# Fitting a nanobody to Plasmodium ClpS

The starting design is a nanobody that sets all three CDR loops against the helices, strands and loops of its target, a Plasmodium protein containing the core domain of the adaptor ClpS. Every structure and outcome here is computed, and none comes from a binding measurement.

Target sequence: MKNFNRNVIKDIKKENKREYADEEKLKREKEAYAWKVILYNDDIHNFTYVTDVIVKVIGYISKAKAHTITVEAHSTGQALILSTWKSKAEMYCEELQKNGLTVSIIHESQLKGGKDNIEP

Starting nanobody: QVQLQESGGGLVQAGGSLRLSCAASGNKYIINRMGWYRQAPGKEREFVAGIQGNGRTYYADSVKGRFTISRDNAKNTVYLQMNSLKPEDTAVYYCAVPLGGFITRVEDAAYWGQGTQVTVSS

Here is the predicted structure of the unmutated complex.
């Protein structure tokens, strides 16, 4: 702009390029983590068992968080356990199912109703 | 995508029986929850019976004691045994895979079969 020297202009261009790169990185992370591992309520009333299974299979989820997930699935019918990439979601889903939980893997586009959730 | 194909519909006298089948293929991580729904002429589609991933079953009050849902996991096929059929059971029967939390809610179903006609004559 007016009264900007070459160093200031260079810094402005670098900041704009950084902002674009950060947005692109965020977009790639959202796409990589687009796979949702969903817990469903199937009338399992033993919250302790469900909570303990989630912690066992997904070791970085705290007991408090796993309990919140368990309660949400009971009260609303479903709860998000985590978002990740497809192969990891498949591994978690299989392990959770081996322990008797009702779990599905759903791409985030399928949760939004599909037909008009596409943003230009 | 999930593909669903119903079969077993037809014409039956009141008091009779029919067995519907729904063969599912596709994403094995979501076809473990399946339900039957029906739509009578001029009416809204309604829930009939459902089966969860752990085998738990659910029934509409209007069909409890008469209909039984079951699953053959090896074939990814869900069945609806319909006994003591009444004229009010006349409808197109659909199987569906719910992505929402409640298998008993029509609006939570995401993938639908083509439907099979069941007609119960008096």
């Amino acid at each position: 702009m007016k009264n900007f020297n070459r160093n200031v202009i260079k810094d402005i261009k670098k900041e704009n390029k950084r902002e674009y790169a950060d947005e692109e990185k965020l977009k790639r992370e959202k796409e990589a983590y687009a796979w949702k591992v969903i817990l469903y309520n199937d009338d399992i009333h033993n919250f302790t068992y469900v909570t303990d299974v989630i912690v066992k299979v997904i070791g970085y989820i705290s007991k408090a968080k796993a309990h919140t997930i368990t309660v949400e699935a009971h009260s609303t019918g479903q709860a998000l356990i985590l978002s990740t990439w497809k192969s990891k979601a498949e591994m978690y889903c299989e392990e959770l199912q081996k322990n008797g939980l009702t779990v599905s893997i759903i791409h985030e586009s399928q949760l939004k109703g599909g037909k008009d959730n596409i943003e230009p | 995508q999930v593909q669903l194909q119903e079969s077993g519909g037809g014409l039956v006298q009141a008091g009779g029986s029919l067995r519907l089948s729904c063969a599912a293929s596709g994403n094995k991580y979501i076809i473990n929850r399946m339900g039957w729904y029906r739509q009578a002429p001029g009416k809204e589609r309604e829930f009939v019976a459902g089966i969860q991933g752990n085998g738990r079953t659910y029934y509409a009050d209007s069909v409890k004691g008469r209909f039984t849902i079951s699953r053959d996991n090896a074939k990814n096929t869900v069945y609806l045994q319909m006994n003591s059929l009444k004229p009010e059971d006349t409808a197109v029967y659909y199987c569906a895979v719910p992505l929402g939390g409640f298998i008993t809610r029509v609006e939570d179903a995401a993938y639908w079969g083509q439907g099979t006609q069941v007609t119960v004559s008096s």

Numbering is sequential along each chain, not an antibody scheme. In CDR1, Lys28 forms a salt bridge with the target's Glu94, Tyr29 lies against its Glu90, Cys93, Glu94 and Ile105, and Arg33 rests on its Tyr40 and Thr102. CDR2 hydrogen-bonds to the target's loop from Asn41 to Asp43. In CDR3, Leu99 packs against the target's Ile106, Phe102 meets its Thr76 and Gly77, and Tyr111 bonds to its Gln110.

Each trial mutates the current lead, initially this design, and is compared with it.

## Tryptophan at 29, methionine at 99

What happens with tryptophan in place of Tyr29 and methionine in place of Leu99? The pair is predicted to be tolerated, without gain, so the lead stands. The larger ring reaches the target's Gln97 but loses the hydrogen bond to its Glu94. Methionine keeps the packing against the target's Ile106, though the backbone bonds to Tyr40 and Gln78 disappear.

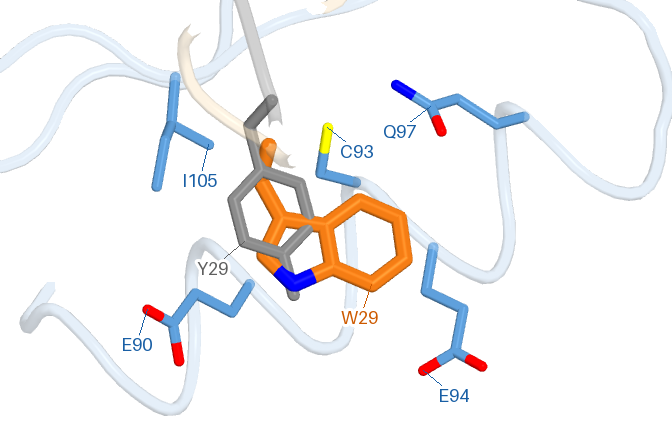
Tryptophan in place of Tyr29 beside Glu90, Cys93, Glu94 and Ile105, with the old side chain gray, the new one orange and target residues blue. Here and below, any dashes link polar atoms that lie close in one sampled model; some don't hold up in repeat predictions, and the text doesn't count them.

## Asparagine at 52, threonine at 58

Can CDR2 take asparagine in place of Gln52 and threonine in place of Tyr58? The modelled interaction is about as strong as before, and neither is kept. The shorter side chains give up hydrogen bonds to the target's Asn41 backbone and Asp43. New CDR1 contacts, including Ile30 against the target's Trp35 and Ile105, may compensate.

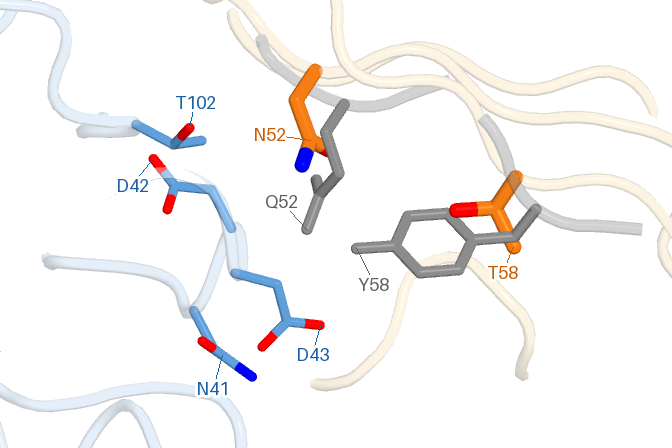
Asparagine at 52 and threonine at 58, with the target's Asn41, Asp42, Asp43 and Thr102.

## Tryptophan at 99

Is there room for tryptophan in place of Leu99? This mutation is computed to be neutral and is set aside. The ring adds packing against the target's Asn3, Phe4 and Gln110, but the nanobody shifts and Tyr29 loses much of its hold on the target helix. The gain apparently offsets the loss.

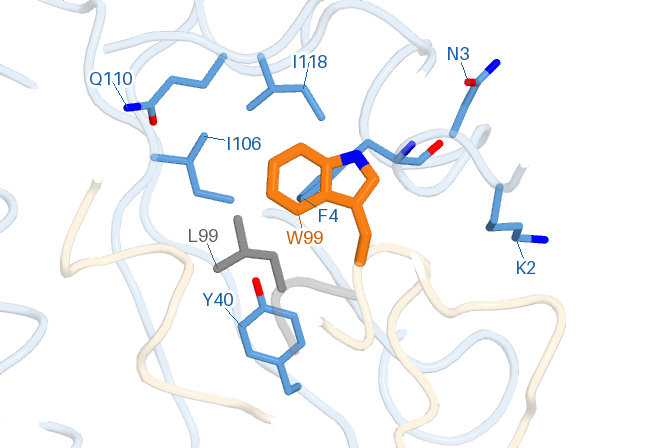
Tryptophan in place of Leu99, with the target's Asn3, Phe4, Ile106 and Gln110.

## Histidine at 54, arginine at 58

What about histidine in place of Asn54 with arginine in place of Tyr58? The modelled interface holds level, leaving the lead unchanged. Arginine makes a salt bridge with the target's Asp43, and histidine leaves the target's Asp42 for its Gly100. Gln52 meanwhile loses its bond to the target's Asn41. Pairing opposite charges brings no net benefit here.

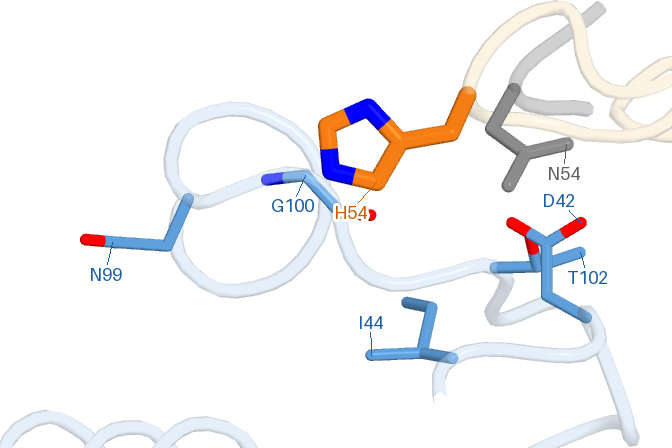
Histidine in place of Asn54, with the target's Asp42, Gly100 and Thr102.

## Histidine at 54

How does histidine in place of Asn54 fare alone? It is expected to enhance affinity, and this design becomes the current lead. Asparagine engaged the target's Asp42, whereas histidine packs against the target's Gly100 and bonds to its Gln97 backbone. A flat, polar ring plausibly suits this exposed backbone, and arginine at 58 seems to have cancelled the benefit earlier.

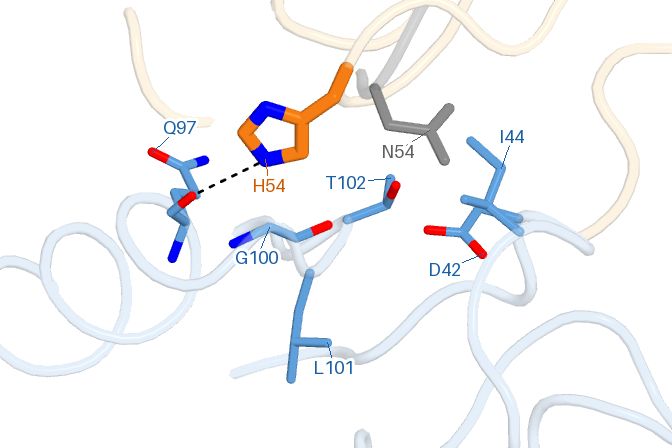
Histidine in place of Asn54, with the target's Asp42, Gln97 and Gly100.

## Tyrosine at 99, methionine at 101

What follows from tyrosine in place of Leu99 and methionine in place of Gly101? The modelled interface deteriorates sharply, and both are dropped. Tyrosine reaches the target's Gln110 and the methionine backbone bonds to its Gln78, but the pose moves, and Arg33 comes off the target's Thr102. Since tryptophan fits at 99, bulk there cannot be the whole explanation.

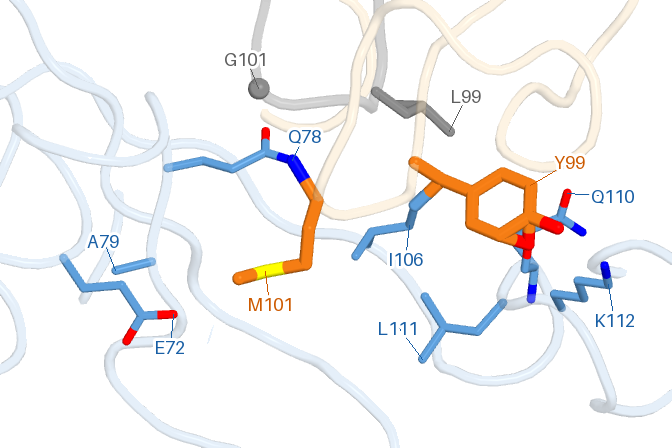
Tyrosine at 99 and methionine at 101, with the target's Gln78, Ile106 and Gln110.

## Lysine at 29, threonine at 53

With target glutamates nearby, what comes of lysine in place of Tyr29, alongside threonine in place of Gly53? The pair is predicted to be severely damaging and is discarded. No reliable binding arrangement emerges. Lysine lacks the ring that covered the target's Cys93 and Ile105, while threonine might crowd a spot near its Thr102. Either could be responsible.

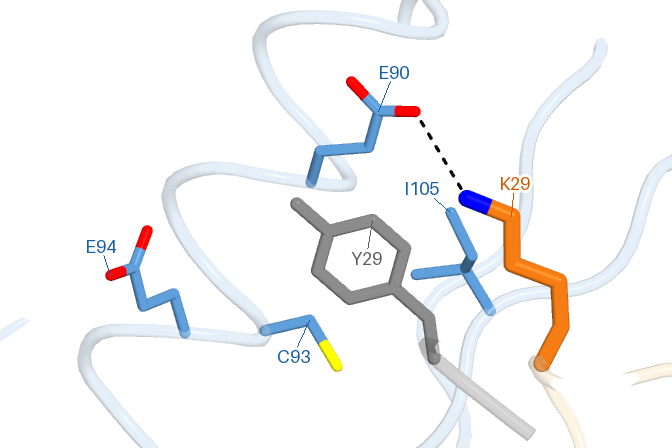
Lysine in place of Tyr29, with the target's Glu90, Cys93, Glu94 and Ile105.

## Tyrosine at 56

What does tyrosine in place of Arg56 do? The modelled interaction gets weaker, so arginine stays. Both side chains lie against the target's Ile44, but the pose shifts, and Asn32 and His54 lose their bonds to the target's Ser104 and Gln97. Removing a positive charge near the target's aspartates may also contribute.

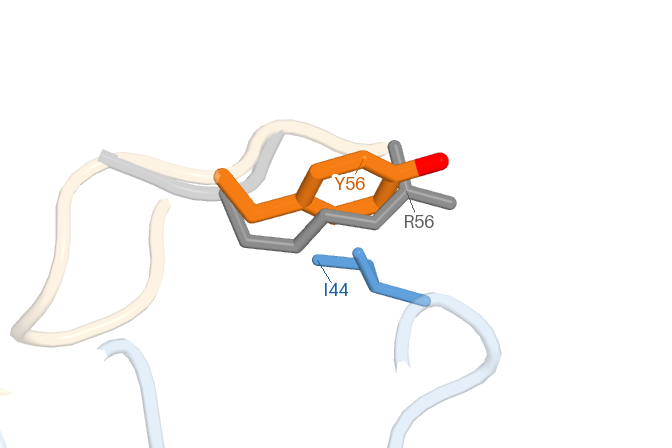
Tyrosine in place of Arg56 beside the target's Ile44, with the old binder laid onto the new pose.

## Histidine at 52, proline at 101

And histidine in place of Gln52 with proline in place of Gly101? This combination is computed to be favorable and becomes the current lead. Histidine trades a bond to the target's Asn41 backbone for one to its Thr102, and packs against its Asp42. Proline rests on the target's Gly77 and Gln78, which glycine only grazed, and may stiffen CDR3. Ile30 also settles against the target's Trp35 and Ile105. Neither mutation can be credited alone.

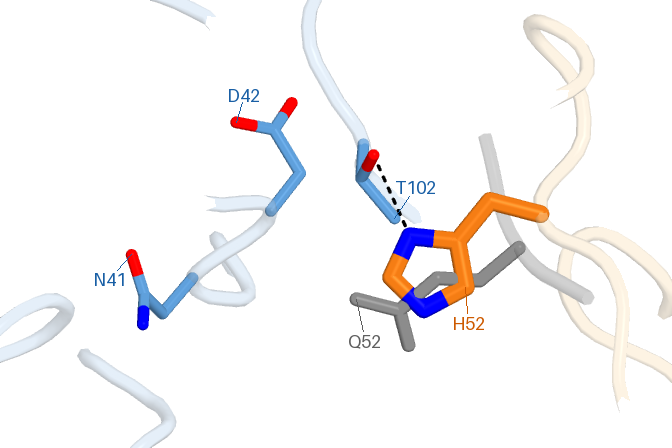
Histidine in place of Gln52, with the target's Asn41, Asp42 and Thr102.

## Leucine at 101, phenylalanine at 111

How does CDR3 respond to leucine in place of Pro101 and phenylalanine in place of Tyr111? Together they are expected to reduce affinity greatly, and the lead is retained. The complex cannot be modelled with confidence. Phenylalanine lacks the hydroxyl for bonding to the target's Gln110, and leucine, like methionine earlier, may be too long beside its Gly77 and Gln78.

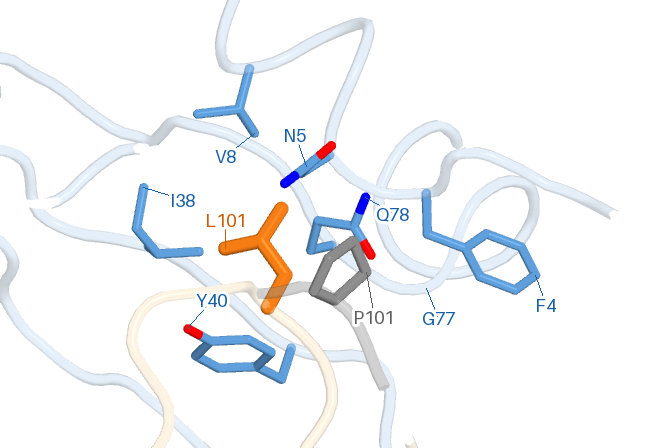
Leucine in place of Pro101, with the target's Tyr40, Gly77 and Gln78.

## Arginine at 28, glutamine at 29

What if CDR1 has arginine in place of Lys28 and glutamine in place of Tyr29? The change is computed to be unfavorable and goes no further. Position 28 now hardly reaches the target with either residue. Glutamine keeps much of the packing but loses contact with the target's Glu94. Considered with tryptophan and lysine, this suggests that 29 prefers an aromatic ring.

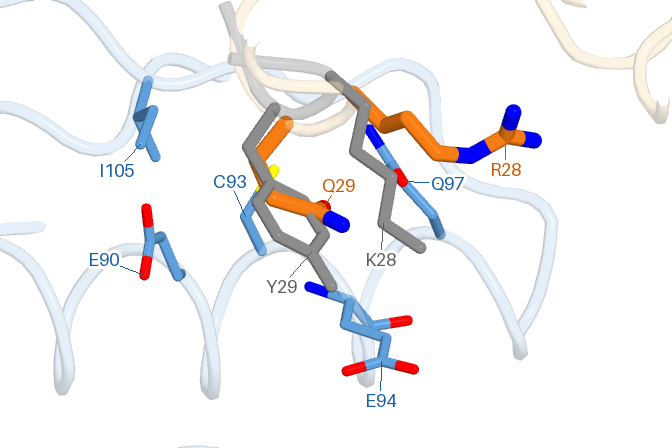
Arginine at 28 and glutamine at 29, with the target's Glu90, Cys93, Glu94, Gln97 and Ile105.

## Serine at 54, glycine at 110

What is the effect of serine in place of His54 and glycine in place of Ala110? Predicted affinity is essentially unchanged, and so is the lead. In this background His54 bonds to the target's Asp42 and Thr102, and serine keeps those bonds while shedding the ring's packing. Polar contacts may therefore suffice here. The binder's position 110 makes no lasting contact either way.

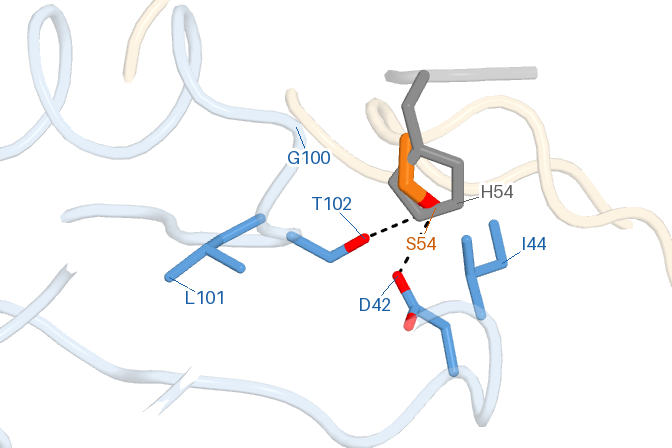
Serine in place of His54, with the target's Asp42, Ile44 and Thr102.

## Phenylalanine at 30, aspartate at 99

Where do phenylalanine in place of Ile30 and aspartate in place of Leu99 take the design? The modelled interface deteriorates badly, with no dependable pose, and neither is carried forward. Aspartate would put a charge against the target's hydrophobic Ile106, and phenylalanine might overfill the space by its Trp35 and Ile105. This trial cannot separate the two.

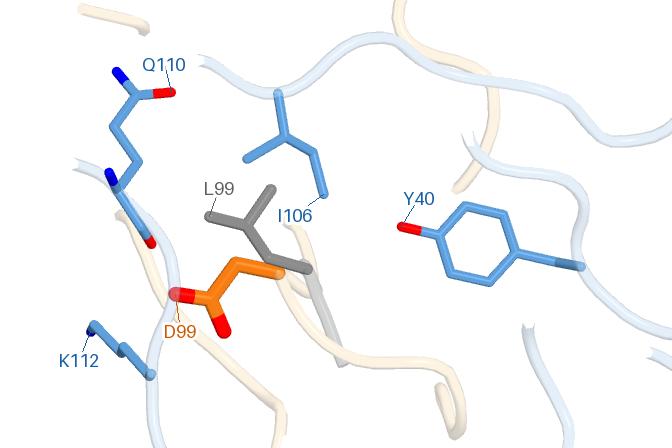
Aspartate in place of Leu99, laid onto the earlier design's pose, with the target's Tyr40, Ile106 and Gln110.

## Tyrosine at 30, arginine at 54

What about tyrosine in place of Ile30 with arginine in place of His54? These are predicted to be highly damaging and are rejected. The nanobody's placement becomes uncertain. A second aromatic at 30 fares poorly, which hints at limited room by the target's Trp35. However, arginine may also be too long for the site by the target's Asp42 and Thr102, which accepts asparagine, histidine and serine.

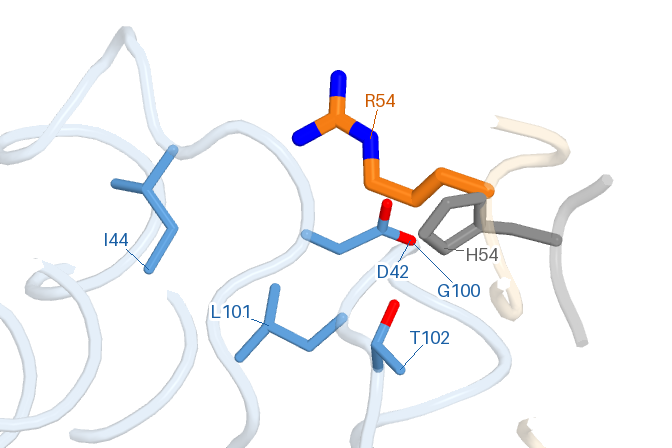
Arginine in place of His54, with the target's Asp42, Gly100 and Thr102.

## Phenylalanine at 58, glutamate at 100

How much do phenylalanine in place of Tyr58 and glutamate in place of the binder's Gly100 matter? The modelled interaction gets far weaker, so the lead stands. No convincing pose remains, although both original residues only brush the target, and their contacts do not explain the loss. Possibly CDR3 needs glycine to fit past the target's Tyr40 and Gln78.

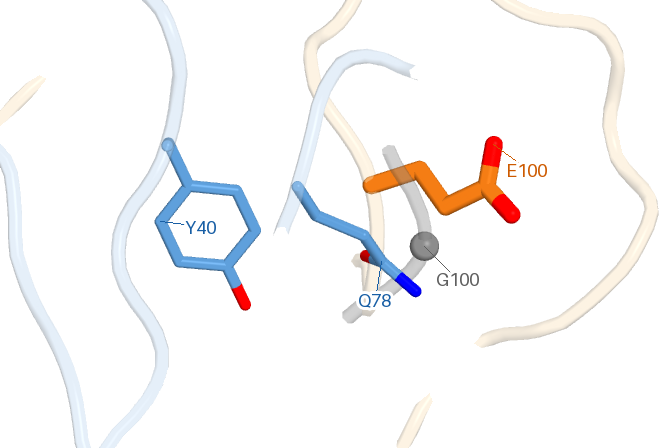
Glutamate in place of the binder's Gly100, with the target's Tyr40 and Gln78.

## Isoleucine at 33, tyrosine at 102

What results from isoleucine in place of Arg33 and tyrosine in place of Phe102? A large drop in affinity is expected, and both are left behind. Isoleucine still packs against the target's Tyr40 and Thr102, but removes a positive charge near an acidic loop. Tyrosine loses phenylalanine's contact with the target's Gly77. These modest contact changes only partly account for the drop.

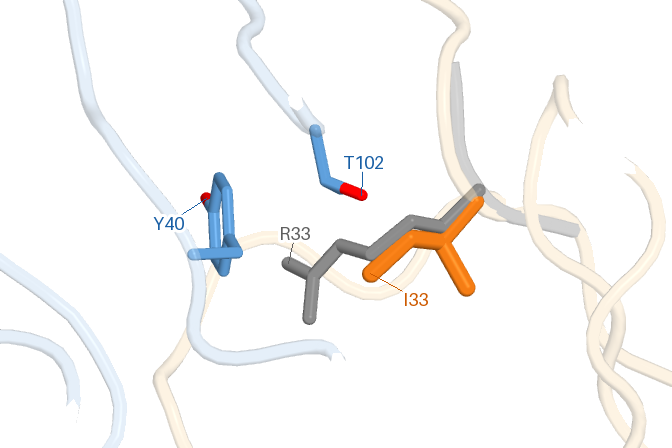
Isoleucine in place of Arg33, with the target's Tyr40 and Thr102.

## Lysine at 99

What does lysine in place of Leu99 do alone? It is computed to be strongly unfavorable, so leucine stays. The packing against the target's Ile106 and Gln110 is lost, as are the backbone bonds to its Tyr40 and Gln78, and the pose shifts. With methionine and tryptophan tolerated, this site appears to favor hydrophobic side chains over charged ones.

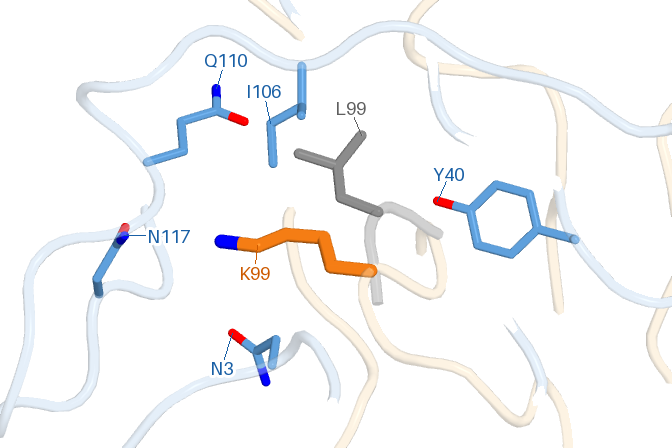
Lysine in place of Leu99, with the target's Tyr40, Ile106 and Gln110.

## Asparagine at 52, isoleucine at 98

What happens with asparagine in place of His52 and isoleucine in place of Pro98? The modelled interface improves, and this becomes the current lead. Asparagine keeps the bond to the target's Thr102 and adds bonds to its Asp42 and Asp43. Arg33 gains a salt bridge with that Asp42, while His54 moves toward the target's Gly100. Isoleucine only skims the target's Tyr40, but may reshape CDR3. Asparagine made little contact in the earlier trial at 52, so its fit seems to depend on the surrounding residues.

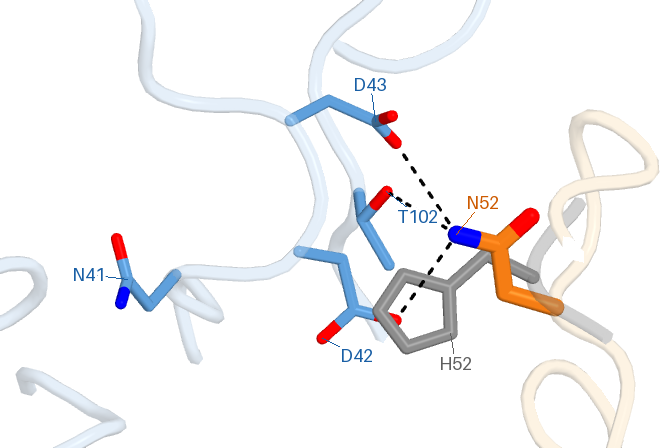
Asparagine in place of His52, with the target's Asp42, Asp43 and Thr102.

## The final design

The best design overall carries Asn52, His54, Ile98 and Pro101. Its interface is modelled with confidence, and its predicted binding is far stronger than the starting design's.

Final nanobody: QVQLQESGGGLVQAGGSLRLSCAASGNKYIINRMGWYRQAPGKEREFVAGINGHGRTYYADSVKGRFTISRDNAKNTVYLQMNSLKPEDTAVYYCAVILGPFITRVEDAAYWGQGTQVTVSS

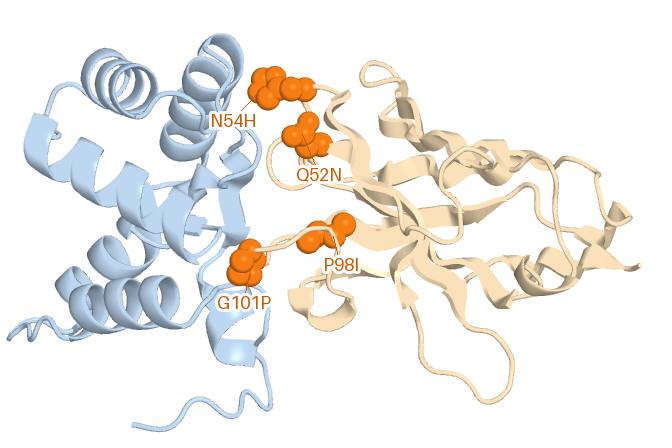
The whole final complex, with the target pale blue, the binder pale orange and side chains that differ from the start as orange spheres.

## What this target wants from a binder

In CDR1, the predictions favor an aromatic ring at 29 across the target's Glu90, Cys93, Glu94 and Ile105, isoleucine at 30 against its Trp35, and arginine at 33 over its Tyr40 and Asp42.

In CDR2, they favor compact hydrogen-bonding residues: asparagine at 52 for the target's Asp42, Asp43 and Thr102, and histidine, or possibly serine, at 54. Arginine is preferred to tyrosine at 56.

In CDR3, they favor a hydrophobic residue such as leucine at 99 against the target's Ile106. The best design pairs this with isoleucine at 98, keeps glycine at 100, sets Pro101 and Phe102 against the target's Gly77, and bonds Tyr111 to its Gln110.

The clearest things to avoid are lysine at 99 and tyrosine at 56, each tested alone. Paired mutations also argue, less directly, against losing the ring at 29, aromatics at 30, aspartate at 99, glutamate at 100 and long side chains at 101.